# Side-chain requirements of a nanobody against a DUF4258 domain-containing protein

The starting design is a 122-residue nanobody that rests all three of its binding loops (CDRs) on the target, a DUF4258 domain-containing protein. All structures and binding effects described here are computed, and none has been measured.

Target sequence: MIYFQVKTPLGFFVSTTRAYWNRIITLKHPSMRGSEDNVQKTLSYPDEIRRSRQDKNVLLFYKRYGSIFICVVIRWHNNRGFIITTYKTTKIKEGESIWQK

Starting nanobody: QVQLQESGGGLVQAGGSLRLSCAVSGSFLFINNMGWYRQAPGKQREFVASINFLGNTEYRDSVKGRFTISRDNAKNTVYLQMNSLKPEDTAVYYCNAKIVPSRRNPDLYEYWGQGTQVTVSS

Residues are numbered sequentially along each chain, not by an antibody scheme. In CDR1, Phe30 lies against target Leu10, while Asn32 hydrogen-bonds to that leucine's backbone. In CDR2, Phe53 sits among target Leu10, Phe12, Leu59, Trp76 and Ile98, Leu54 meets target Arg51 and Trp76, and Asn56 hydrogen-bonds to target Asn57. In CDR3, Val100 touches target Leu10, Arg103 reaches target Trp99 and Lys101, and Leu108 covers target Gly11. Target Lys7 packs against binder Pro106 and forms a salt bridge with binder Asp107.

Each mutant is made from, and compared with, the best nanobody so far, called the incumbent.

## Contacts around target Leu10, Trp76 and Trp99

The first mutant combines Leu29→Arg and Leu54→Trp. Leu29 only grazes target Pro9 and Trp99, whereas Leu54 rests on target Arg51 and Trp76. As a variant of the incumbent, it is predicted to be a much weaker binder. No reliable pose emerges. The indole may be too bulky, but its effect cannot be separated from that of the new charge.

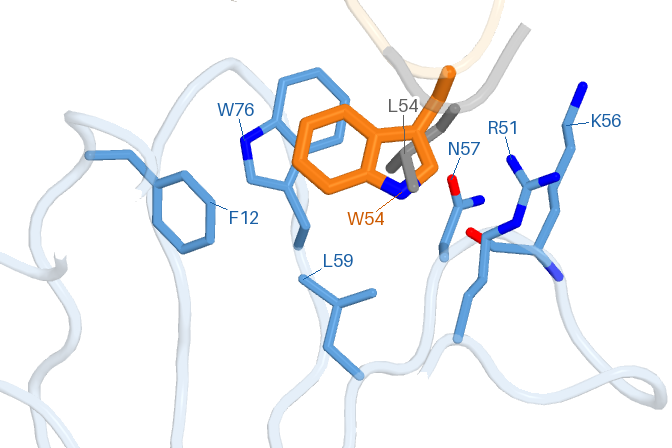
Leu54→Trp near target Arg51, Leu59 and Trp76, with the old side chain gray, the new one orange and target residues blue. In every panel, a dashed line is a polar contact in that particular model; some don't hold up in repeat predictions, and the text doesn't count them.

Phe30→Met replaces the ring lying against target Leu10 with a flexible chain. Taken on its own, it appears in the model to disfavor binding strongly. The complex cannot be placed with confidence, which suggests that hydrophobicity alone does not replace the flat, rigid ring.

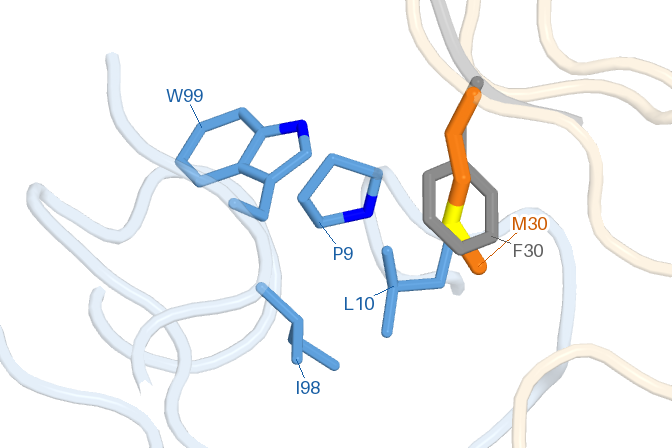
Phe30→Met with target Pro9, Leu10, Ile98 and Trp99.

Arg103→His shortens the side chain that meets target Trp99 and Lys101. The computed effect is highly unfavorable for binding. Histidine keeps no consistent contact, probably for lack of reach, and a new hydrogen bond from the binder's Leu54 backbone to target Arg51 does not compensate.

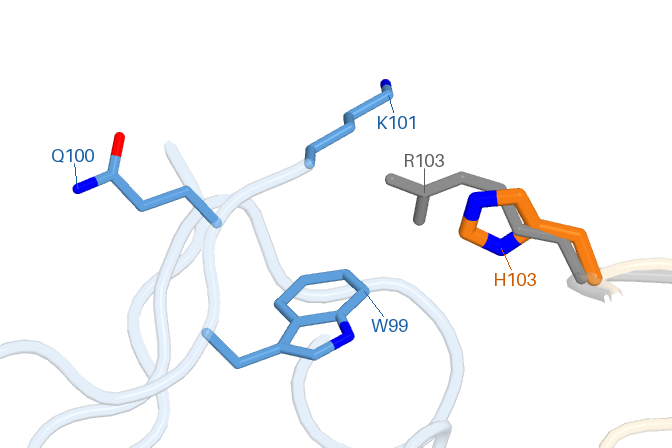
Arg103→His beside target Trp99, Gln100 and Lys101.

## The hydrophobic patch and its polar rim

Gly55→Asp adds a carboxylate at a CDR2 position with no regular target contact. Modeling suggests that the binder gains affinity, and this mutant becomes the incumbent. Asp55 forms a salt bridge with target Arg51, which also gains a hydrogen bond to the binder's Leu54 backbone. Since that backbone bond appears with Arg103→His too, the charge pairing is the likelier source of the gain.

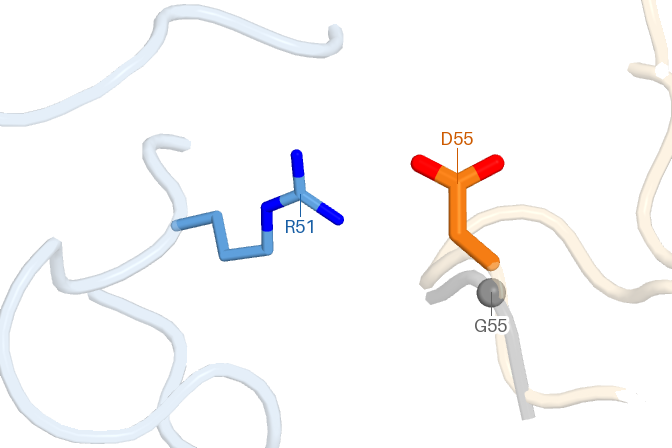
Gly55→Asp with target Arg51.

Asn32→Ile removes an amide that, in the incumbent, hydrogen-bonds to the target's Leu10 backbone and Asn79. When binding is computed, the result is a large loss relative to the incumbent. Isoleucine touches target Leu10 but can make neither bond, a plausible cause. Binder Phe30, Phe53 and Pro106 also lose contact with target Trp99, Phe12 and Lys7, respectively, although binder Arg103 gains a hydrogen bond to the target's Gln100 backbone.

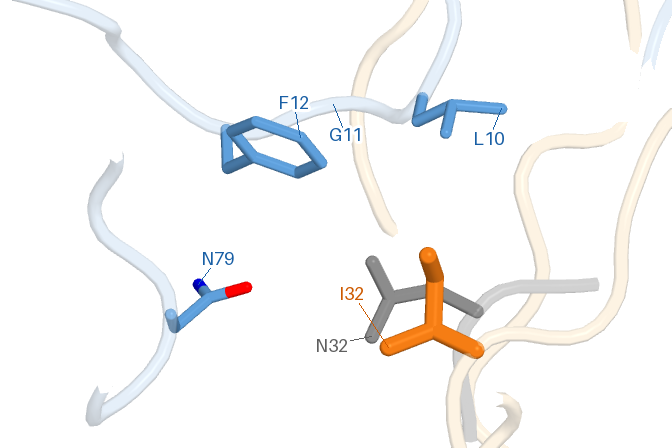
Asn32→Ile among target Leu10, Gly11, Phe12 and Asn79.

Phe53→Tyr and Arg103→Tyr are introduced together. Phe53 occupies the hydrophobic patch around target Phe12 and Trp76, and Arg103 now leans on target Trp99. Under these mutations, predicted affinity moves sharply downward. No dependable pose results. Burying a hydroxyl in the nonpolar patch could be costly, but position 103 has already proved sensitive by itself.

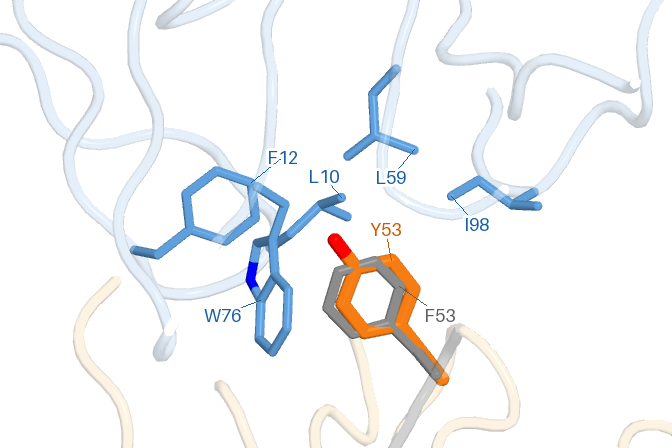
Phe53→Tyr, laid onto the earlier design's pose, with target Leu10, Phe12, Leu59, Trp76 and Ile98.

Leu54→Glu puts an acid where leucine packs against target Arg51 and Trp76 and bonds to the arginine through its backbone. This variant is expected to bind far more weakly than the incumbent. Its placement is uncertain, but the site probably needs nonpolar packing more than a second negative charge near the arginine.

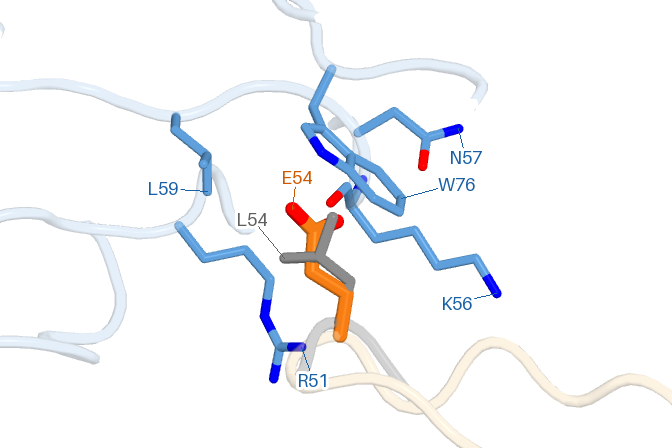
Leu54→Glu near target Arg51, Lys56, Leu59 and Trp76.

## The flanks at target Asn57, Trp76 and Lys7

Asn56→Phe is paired with Pro106→Ala. Asn56 hydrogen-bonds to target Lys56 and Asn57, and Pro106 rests on target Lys7. Taken together, the mutations appear roughly binding-neutral in the model, and the incumbent stays. Phe56 lies against target Asn57 and Trp76, Ala106 keeps the lysine contact, and the binder's Asp55 loses its salt bridge. New packing may offset the lost polar interactions.

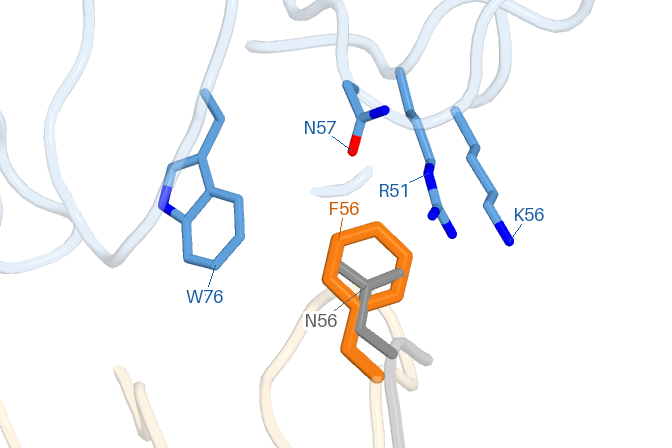
Asn56→Phe with target Arg51, Lys56, Asn57 and Trp76.

Asn52→Asp and Arg104→Glu both make the binder more negative. Asn52 merely brushes target Trp76, and Arg104 has no lasting target contact. The predicted effect is unfavorable for binding. Neither new residue gains a partner, while binder Phe30 parts from target Trp99 and binder Asn32 from target Asn79. The cost may therefore be indirect, and it cannot be assigned to either mutation.

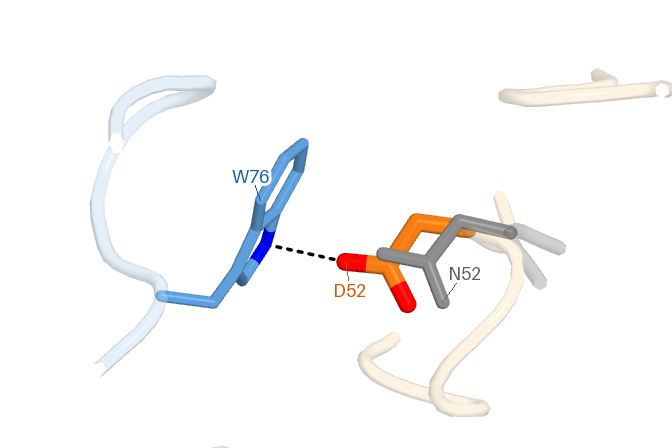
Asn52→Asp beside target Trp76.

Asn56→Pro replaces the hydrogen-bonding partner of target Lys56 and Asn57 with a cyclic residue. Modeling suggests that the binder loses a great deal of affinity. Pro56 and binder Asn52 both settle against target Trp76. Because the phenylalanine-containing mutant gives up the same bonds without a net penalty, proline's constraint on the loop backbone is the more likely explanation.

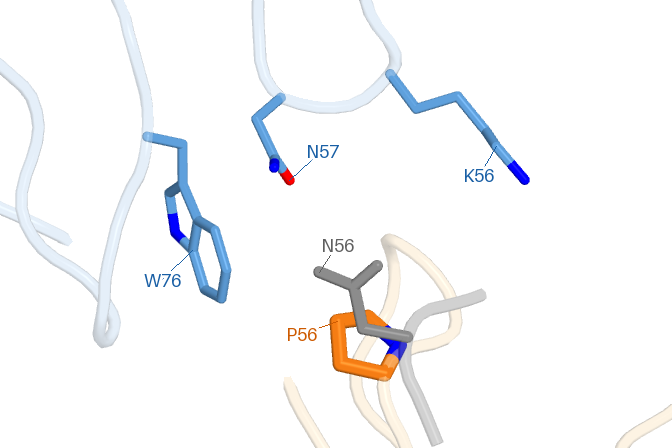
Asn56→Pro with target Lys56, Asn57 and Trp76.

Pro106→Thr alters the CDR3 residue resting on target Lys7. Computed binding shows a gain over the incumbent, and the mutation is carried forward alongside Asp55. Thr106 contacts target Pro9 instead, perhaps because a loop freed from the proline ring can fit this surface better.

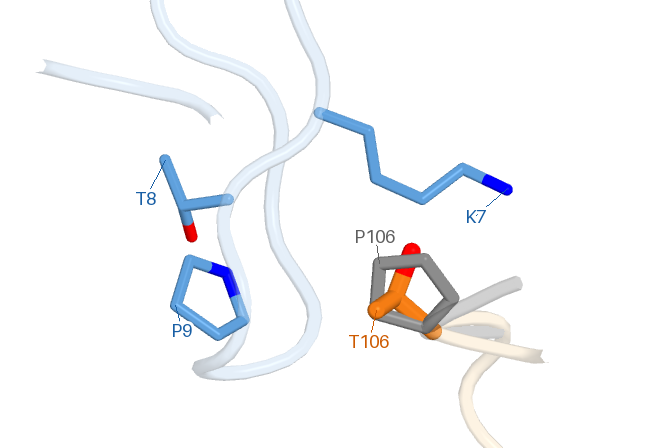
Pro106→Thr near target Lys7, Thr8 and Pro9.

## The surface from target Trp76 to Asn79

Phe53→Ile comes with Arg103→Lys. Phe53 fills the hydrophobic patch, and Arg103 touches target Lys101 in the present incumbent. Under this pair, modeled affinity falls steeply. No trustworthy pose is found. Hydrophobicity and charge are both conserved, so side-chain shape probably matters at one or both positions.

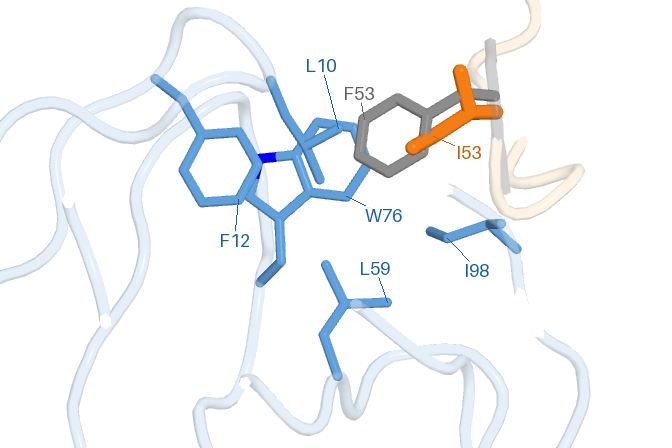
Phe53→Ile among target Leu10, Phe12, Leu59, Trp76 and Ile98.

Asn52→Ile places a branched hydrocarbon where the amide skims target Trp76. The variant is predicted to be a much weaker binder than the incumbent. Ile52 nevertheless packs against that tryptophan, and binder Leu29 against target Pro9. These contacts do not explain the loss; asparagine may help to shape CDR2.

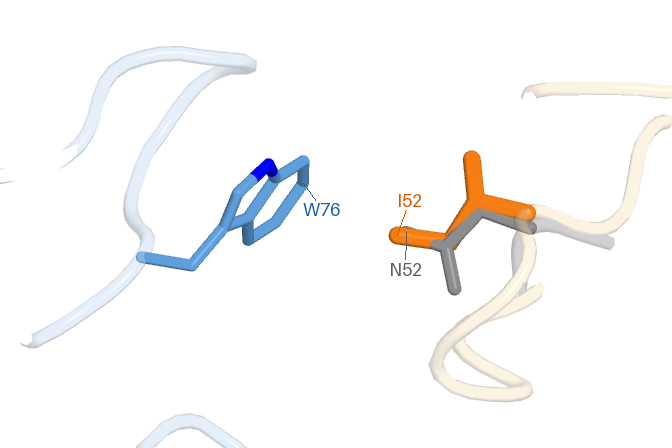
Asn52→Ile beside target Trp76.

Asn32→Glu substitutes a longer, charged side chain for the amide bonded to the target's Leu10 backbone and Asn79. On its own, it is computed to disfavor binding heavily. The model settles on no convincing pose. Like isoleucine, charged glutamate lacks a side-chain hydrogen-bond donor, which this site may require.

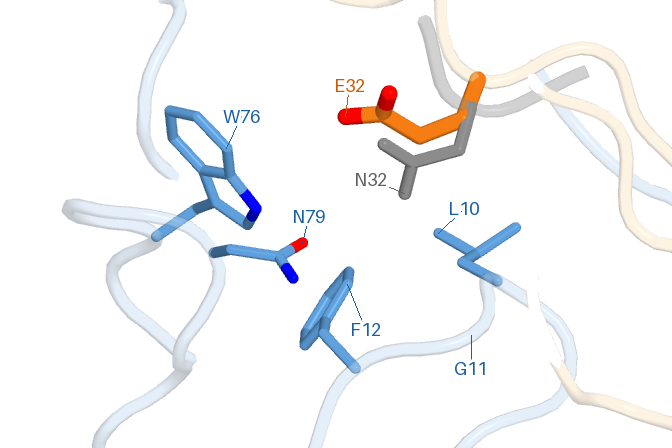
Asn32→Glu with target Leu10, Phe12, Trp76 and Asn79.

## Around the target's Pro9–Leu10 loop

Leu29→Ser is combined with Thr106→Tyr. Leu29 makes only glancing contact with target Pro9 and Trp99, while Thr106 lies on that proline. The predicted effect is favorable for binding, and the double mutant becomes the incumbent. Tyr106 spreads over target Lys7, Thr8, Pro9 and Ser44 and hydrogen-bonds to the Ser44 backbone. Binder Ser29 scarcely reaches target Trp99, and binder Phe30 and Val100 lose contact with target Trp99 and Leu10, respectively. The tyrosine's broad footprint is a plausible explanation, although no mutant isolates it.

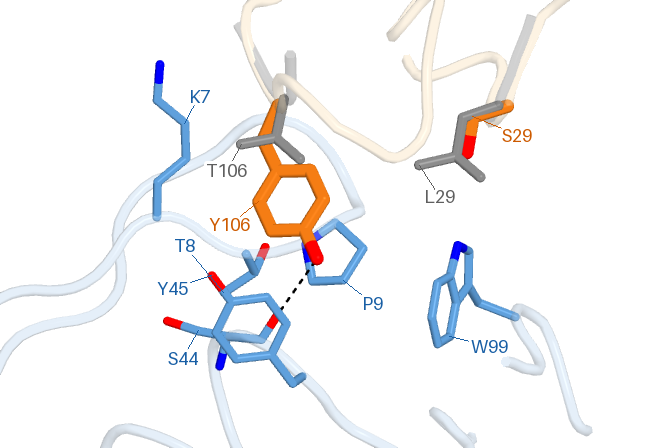
Thr106→Tyr and Leu29→Ser with target Lys7, Thr8, Pro9, Ser44 and Trp99.

Phe30→Ile exchanges the ring on target Leu10 for a smaller, branched side chain. Modeling suggests that the binder loses affinity. Ile30 still touches the leucine, so no lost partner accounts for the result. Together with the methionine mutant, it points to a preference for the ring's size or flatness.

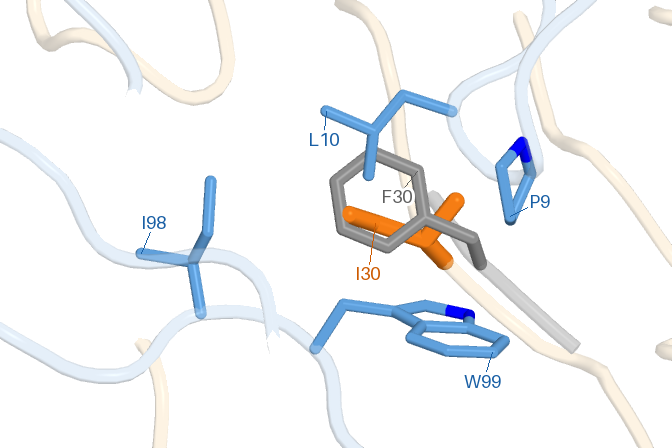
Phe30→Ile with target Pro9, Leu10, Ile98 and Trp99.

## The interface as a whole

The best design carries Leu29→Ser, Gly55→Asp and Pro106→Tyr. It is predicted to bind far better than the starting nanobody, and its interface is modeled with confidence.

Final nanobody: QVQLQESGGGLVQAGGSLRLSCAVSGSFSFINNMGWYRQAPGKQREFVASINFLDNTEYRDSVKGRFTISRDNAKNTVYLQMNSLKPEDTAVYYCNAKIVPSRRNYDLYEYWGQGTQVTVSS

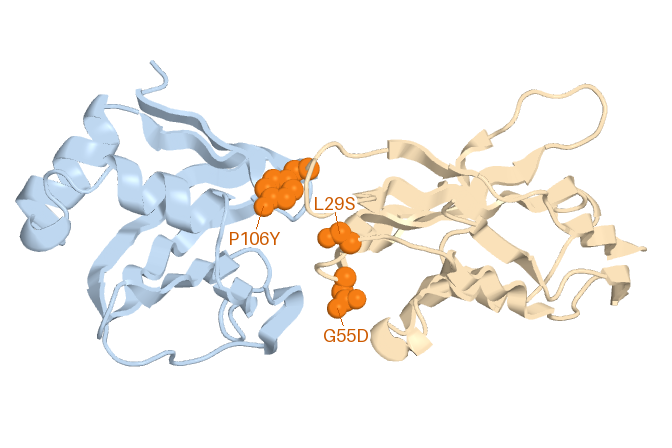
The final complex, with the target pale blue, the binder pale orange and side chains that differ from the start as orange spheres.

The predictions favor a binder that keeps its nonpolar center: Phe53 in the hydrophobic patch, Phe30 on target Leu10, and Leu54 against target Arg51 and Trp76. Around it they favor a hydrogen-bonding amide at binder position 32 and an aspartate at 55 to pair with target Arg51, although framework Arg71 leaves a like charge close by. In CDR3 they favor tyrosine at 106, tested only together with Ser29, beside the salt bridge from Asp107 to target Lys7.

The predictions also favor retaining binder Asn52 and Arg103, even though neither makes a prominent contact in the final model. They argue against proline at 56, an acid at 54, isoleucine or glutamate at 32, and nonaromatic replacements at 30. Changing Phe53 also looks unfavorable, though that evidence comes only from mutants that alter Arg103 as well.